Q: The target is a bacterial DUF1858 domain-containing protein, with this sequence: MQEPGETQPETSGTNKVNITKEMTTGEVTEKYPATREVFSKHFGKSCFDCPAFGTEDVNLACMMHNTDVEMFVSELIEAAQKELDSKAS

The starting binder is a nanobody, numbered sequentially along its chain: QVQLQESGGGLVQAGGSLRLSCAASGSTSNILAMGWYRQAPGKEREFVATILIRGNTDYADSVKGRFTISRDNAKNTVYLQMNSLKPEDTAVYYCAVYSPLGPGSPDYYRYWGQGTQVTVSS

Folding the sequences together gives this model.
């Protein structure tokens, strides 16, 4: 007798943030709008007006802006998680 | 495998202009971005401007409207036109280029030039 997890993978991780350095800056900010403040803090207030924004992955963007990628991704996750937590309350 | 040579630095009075050049040689076929950075004494090297192979540009807030990055595709050369110079722009300016570690790789090499001194007197 088999007990299938009902397989709707609405796993408990449904509010879990998924941000990696391989995602593009556009993918991150579209999925997690709160991360825009992190981009402005580290890349400059007008970064969203730059033609390059949204097209390069987070890793390259950090390299080009002399920003530590591990620190930056953790700030992105923190901002995204804070937004998700506030919506759940 | 990429060698970079900056030129065009020097001494200029505030309000003046300089044009920096950086020529890339060696294994240049996979360069996908080029940029300029600067380091003032006692400070960390900071971002100034980048240009992607497709022409998209990005600038530090402190230089927008005064500096223009451009490139010559045929020569693998990047330029930085610096106008309305201020004493705060005094620094060693470094060229950088970026290439992927391999086809489709999300990781990158960065190559640095030796630097060129820009001094802006008040």
């Amino acid at each position: 007798m088999q007990e299938p997890g009902e397989t709707q993978p609405e796993t408990s991780g449904t509010n879990k943030v998924n941000i990696t350095k391989e995602m593009t800056t556009g993918e991150v900010t579209e999925k997690y709008p709160a991360t825009r403040e992190v981009f402005s803090k580290h890349f400059g207030k007008s970064c969203f007006d730059c033609p390059a924004f949204g097209t390069e992955d987070v890793n390259l963007a950090c390299m080009m802006h002399n920003t530590d990628v591990e620190m930056f991704v953790s700030e992105l996750i923190e901002a995204a998680q804070k937004e998700l937590d506030s919506k759940a309350s | 495998q990429v060698q970079l040579q900056e030129s065009g630095g020097g001494l200029v009075q505030a309000g003046g202009s300089l044009r920096l050049s950086c020529a890339a040689s060696g294994s240049t076929s996979n360069i996908l971005a080029m940029g300029w950075y600067r380091q003032a004494p006692g400070k960390e090297r900071e971002f100034v401007a980048t240009i992607l192979i497709r022409g998209n540009t990005d600038y530090a807030d402190s230089v927008k409207g005064r500096f223009t990055i451009s490139r010559d595709n045929a020569k693998n050369t990047v330029y930085l036109q610096m106008n309305s110079l201020k004493p705060e722009d005094t620094a060693v300016y470094y060229c950088a280029v970026y290439s992927p570690l391999g086809p489709g790789s999300p990781d990158y090499y960065r190559y640095w030039g030796q630097g060129t001194q820009v001094t802006v007197s008040s």

All structures and binding effects here are computed, and none are measured.

What happens with methionine in place of the binder's Ala33, a CDR1 residue that only grazes the target's Met64?

A: Predicted affinity falls sharply, and the calculation cannot place the binder reliably. There may be too little room beside Met64 for a long side chain.

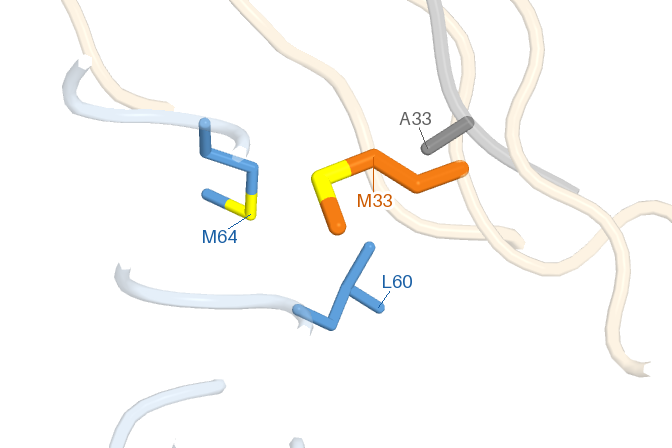
Methionine in place of Ala33 near Leu60 and Met64, with the old side chain gray, the new one orange and target residues blue. Only one of the repeated predictions is pictured each time, with dashes for its possible hydrogen bonds; the text goes by what most predictions agree on, which may be fewer bonds.

Q: In CDR3, Asp107 forms a salt bridge with the target's Lys21 and a hydrogen bond to Asn59. How does proline fare there?

A: It ranks far lower, with no dependable binding pose. Proline's side chain can make neither interaction, and its ring may distort the loop.

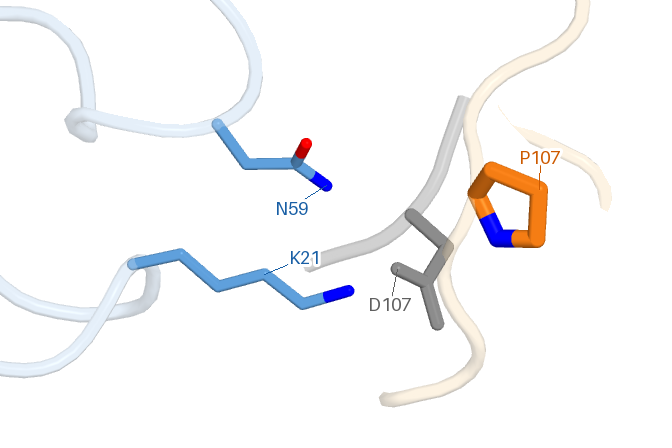
Proline in place of Asp107, overlaid on the parent's pose by Lys21 and Asn59.

Q: Asn56 in CDR2 hydrogen-bonds to the backbone of the target's Pro51 and rests against Pro51 and Ala52. What about isoleucine?

A: The calculation disfavors it and leaves the pose uncertain. A branched, nonpolar side chain probably suits this target loop less well than a compact polar one.

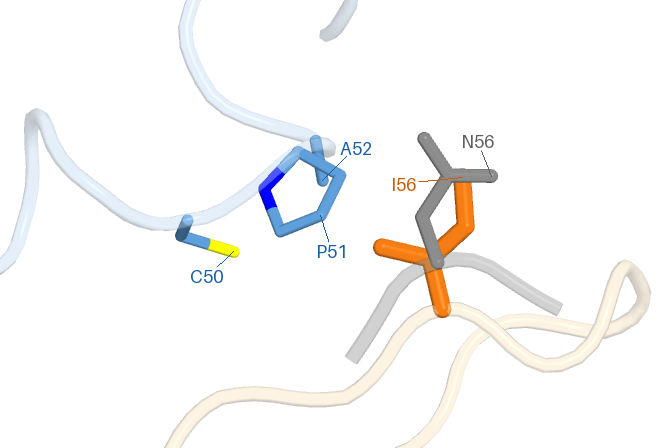
Isoleucine in place of Asn56, beside Cys50, Pro51 and Ala52.

Q: And leucine in place of Arg110? This CDR3 arginine lies against the target's Met63 and hydrogen-bonds to its backbone and to Asn66.

A: Predicted affinity falls steeply, and no convincing pose emerges. Leucine offers a greasy surface but likely lacks the reach and hydrogen-bond donors needed here.

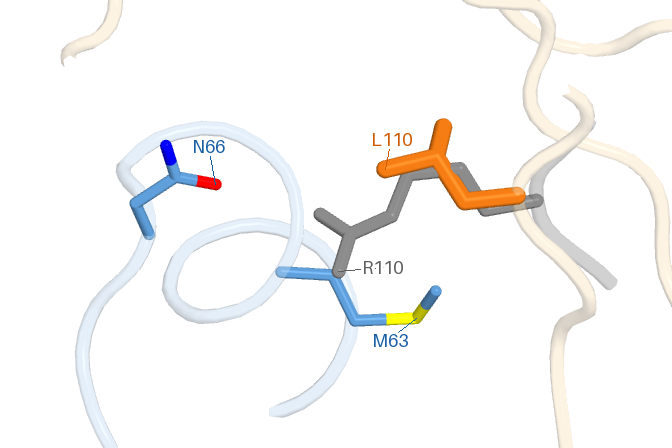
Leucine in place of Arg110, overlaid on the parent's pose by Met63 and Asn66.

Q: Asp58 in CDR2 touches the target's Cys50 and hydrogen-bonds to His65. What does isoleucine do there?

A: That variant ranks much lower and has no trustworthy pose. Losing the carboxylate plausibly leaves His65 without its polar partner.

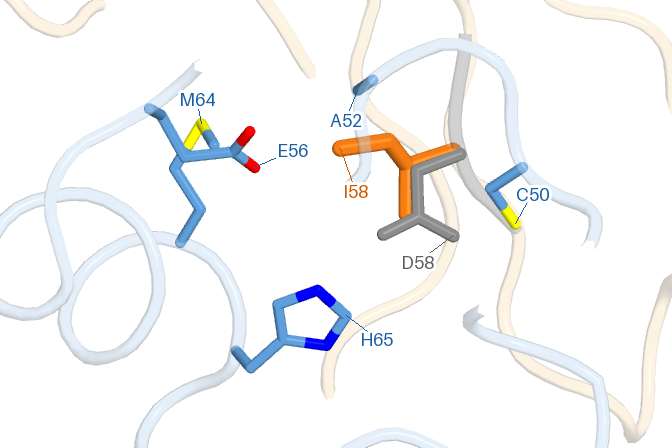
Isoleucine in place of Asp58, among Cys50, Ala52, Glu56, Met64 and His65.

Q: Leu52 in CDR2 sits against the target's Ala52 and Met64. What comes of arginine in its place?

A: Predicted affinity rises, and this becomes the parent sequence. Arginine keeps those contacts and adds a salt bridge to the target's Glu56, while the binder's Lys64 gains one with Asp49. Its hydrocarbon stem seems to stand in for leucine as its charged tip reaches the acid.

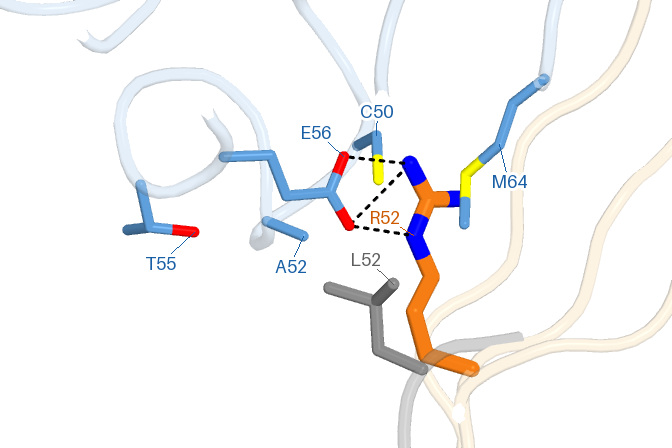
Arginine in place of Leu52, with Cys50, Ala52, Thr55, Glu56 and Met64.

Q: Pro106 in CDR3 leans on the target's Glu22, and its backbone hydrogen-bonds to Asn59. How does serine compare?

A: The calculation strongly favors it, so it joins Arg52 in the parent sequence. The backbone bond stays and the Glu22 contact goes. Elsewhere, the binder's Leu32 meets the target's Leu60, and its Thr50 leaves Met64. A small, less rigid residue may let the loop settle better, though the contacts alone do not explain so large a gain.

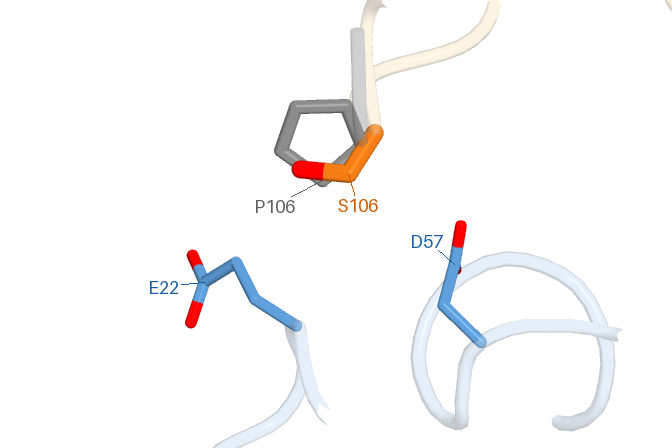
Serine in place of Pro106, near Glu22 and Asp57.

Q: Tyr108 in CDR3 lies against the target's Asp57, Leu60 and Met63, and hydrogen-bonds to Asp57. What if it is phenylalanine?

A: Predicted affinity falls a long way, and the pose becomes unreliable. Only the hydroxyl is removed, which points to its bond with Asp57 as important.

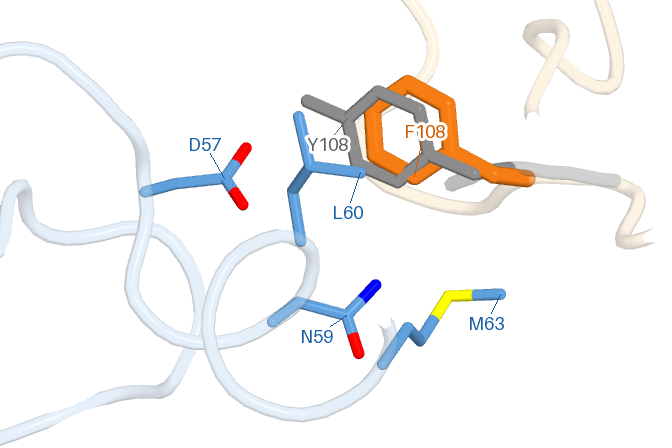
Phenylalanine in place of Tyr108, with Asp57, Asn59, Leu60 and Met63.

Q: And tryptophan in place of that same Tyr108?

A: It too ranks far lower, without a credible pose. Tryptophan can donate a hydrogen bond, but its bulkier ring probably cannot present the donor where tyrosine does.

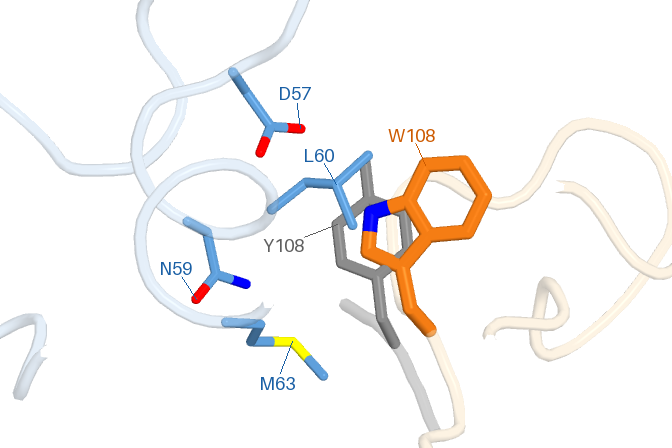
Tryptophan in place of Tyr108, with Asp57, Asn59, Leu60 and Met63.

Q: The binder's Arg52 contacts Ala52 and Met64 and pairs with Glu56. With Ser106 present, what does restoring leucine do?

A: The reversal is heavily disfavored by the calculation. Leucine touches only Met64. The binder's Leu32, Asn56 and Asp58 lose their packing on Leu60, Pro51 and Cys50, respectively, while its Thr50 meets Met64 and Ser106 meets Glu22. This suggests that arginine helps seat the wider interface, besides supplying a salt bridge.

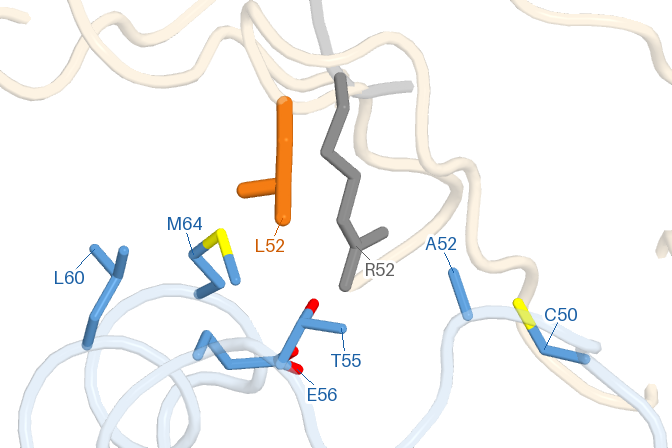
Leucine in place of Arg52, with Cys50, Ala52, Thr55, Glu56, Leu60 and Met64.

Q: In the current parent sequence, Asn56 simply rests on the target's Pro51 and Ala52. How does arginine do there?

A: It ranks much lower. Arginine keeps Ala52, gives up Pro51, hydrogen-bonds to Thr55 and forms a salt bridge with Glu56. The binder's Asp107 pairs with Lys21 and Thr50 touches Met64, but Leu32 loses Leu60. The added bonds may be outweighed by a shifted fit, or by crowding of positive charge near Arg52.

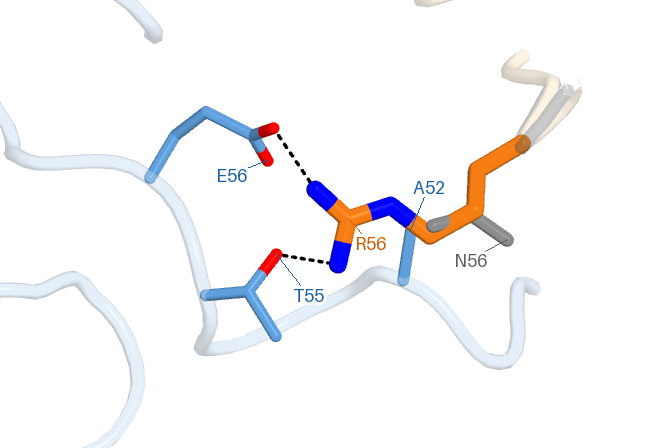
Arginine in place of Asn56 by Ala52, Thr55 and Glu56, with the parent overlaid on the variant's pose.

Q: What about aspartate in place of Asn56, facing the same Pro51 and Ala52?

A: Predicted affinity rises, and Asp56 is carried into the parent sequence. The packing is preserved, and the binder's Asp107 regains a hydrogen bond to Asn59. Unlike isoleucine or arginine, aspartate keeps asparagine's shape. Its charge might complement Arg52, but no new contact at this position explains the gain.

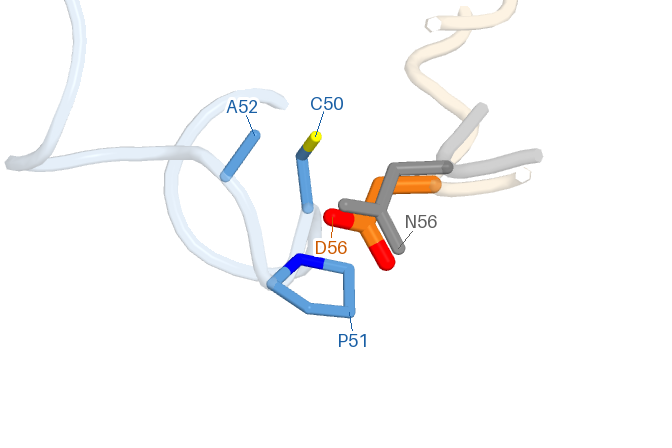
Aspartate in place of Asn56, beside Cys50, Pro51 and Ala52.

Q: Asp107 now holds that hydrogen bond to the target's Asn59. What does asparagine in its place do?

A: The ranking is about the same, and the parent sequence keeps aspartate. Asparagine only brushes Lys21 and Asn59. The charge and hydrogen bond therefore look dispensable, and proline's penalty more likely reflects its constraint on the backbone.

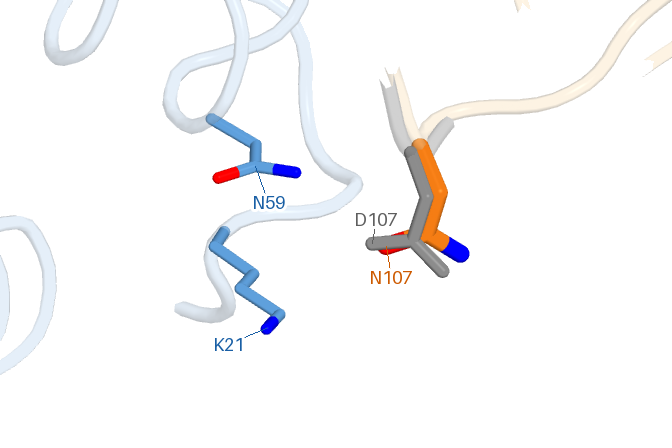
Asparagine in place of Asp107, near Lys21 and Asn59.

Q: Tyr98 in CDR3 covers the target's Leu60, Met63 and Met64. How does arginine fare?

A: Predicted affinity falls drastically, with no well-defined pose. These helical residues form a hydrophobic patch, where burying a charge is probably costly.

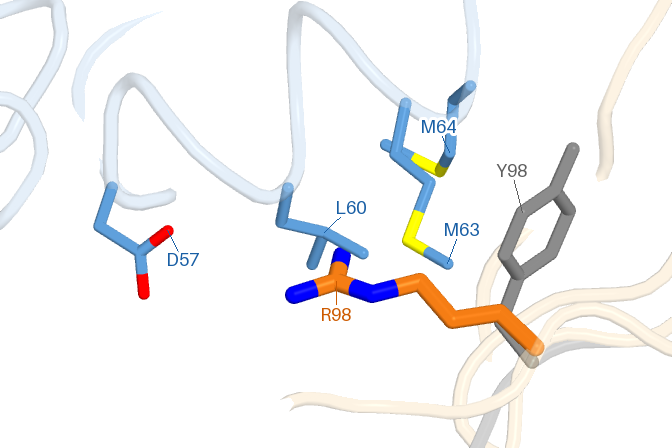
Arginine in place of Tyr98, overlaid on the parent's pose by Asp57, Leu60, Met63 and Met64.

Q: Back at Tyr108, which bonds to Asp57 and lies on Leu60 and Met63, what does histidine do?

A: It ranks lower. Histidine still touches Leu60 and Met63 but loses Asp57, and the binder's Leu32 comes away from Leu60. It appears too short to reach the acid. Taken with phenylalanine and tryptophan, this suggests the site needs both tyrosine's ring and its precisely placed hydroxyl.

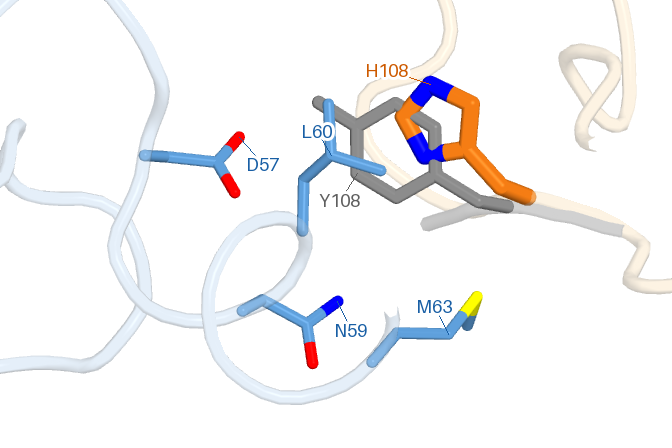
Histidine in place of Tyr108, with Asp57, Asn59, Leu60 and Met63.

Q: Ser106 contacts the target through a backbone hydrogen bond to Asn59. What about methionine there?

A: The calculation strongly disfavors it. The backbone bond survives, and methionine presses against Glu22 and Asp57. Like the original proline, it puts nonpolar bulk beside acidic side chains that likely prefer water.

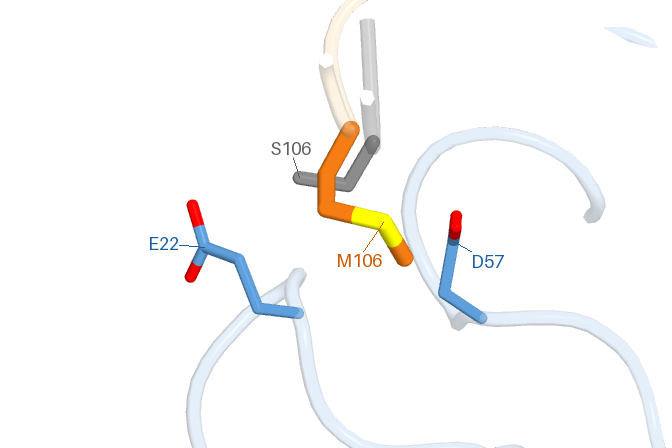
Methionine in place of Ser106, near Glu22 and Asp57.

Q: What happens with aspartate in place of Tyr98, over Leu60, Met63 and Met64?

A: The variant ranks far lower, and its pose is in doubt. Aspartate is too small to cover the patch, and the patch seems to tolerate neither sign of charge.

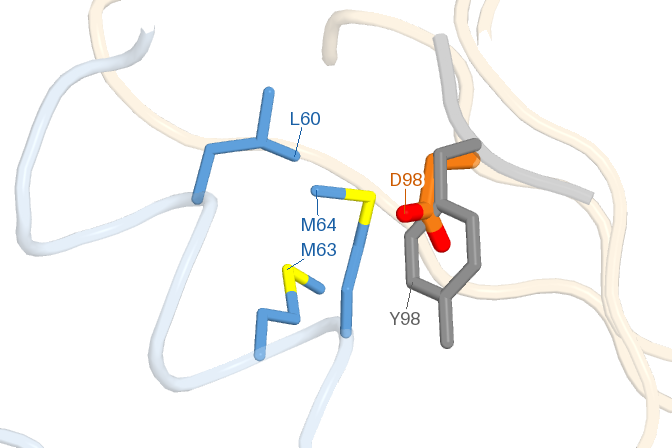
Aspartate in place of Tyr98, overlaid on the parent's pose by Leu60, Met63 and Met64.

Q: And phenylalanine in place of Tyr98, on that same patch?

A: Predicted affinity is essentially unchanged, so tyrosine stays. Phenylalanine keeps Met63 and Met64, though not Leu60. The ring appears to do the work here, whereas at position 108 the hydroxyl matters too.

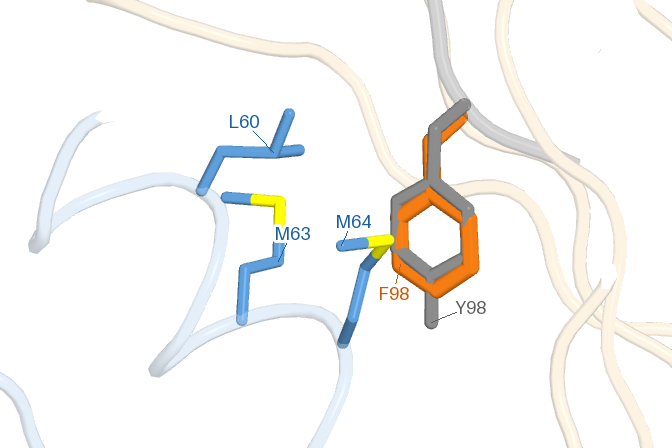
Phenylalanine in place of Tyr98, with Leu60, Met63 and Met64.

Q: Which design ranks highest overall?

A: The one with arginine in place of Leu52, aspartate in place of Asn56 and serine in place of Pro106. It ranks far above the start, and its interface is predicted with confidence.

Its sequence is: QVQLQESGGGLVQAGGSLRLSCAASGSTSNILAMGWYRQAPGKEREFVATIRIRGDTDYADSVKGRFTISRDNAKNTVYLQMNSLKPEDTAVYYCAVYSPLGPGSSDYYRYWGQGTQVTVSS

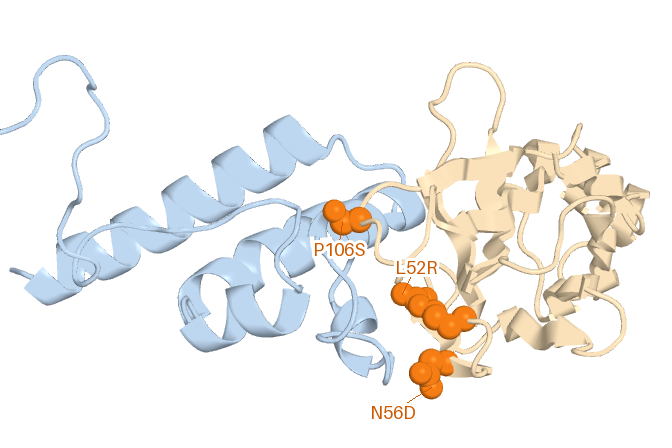
The final complex, with the target pale blue, the binder pale orange and the mutated side chains as orange spheres.

Q: What does this target want from a binder?

A: The predictions favor an uncharged aromatic ring at binder position 98, over the target's Leu60, Met63 and Met64, with polar anchors around it. These are Tyr108 bonding to Asp57, Arg52 pairing with Glu56, Asp58 bonding to His65, and Arg110 reaching the Met63 backbone. The framework also contacts the target, with Tyr37, Arg45 and Phe47 along Met64 to Asn66, and Asp61 and Lys64 along Gly44 to Asp49, though no variant tests these positions.

Small residues are favored at the binder's other sensitive spots: alanine at 33, aspartate at 56 and serine at 106. Position 107 accepts aspartate or asparagine. The calculation disfavors bulk at 33, 56 or 106, charge at 98, proline at 107, and nonpolar replacements for the polar anchors. Added contacts, even a salt bridge, do not by themselves raise predicted affinity; they seem to help when the surrounding fit is preserved.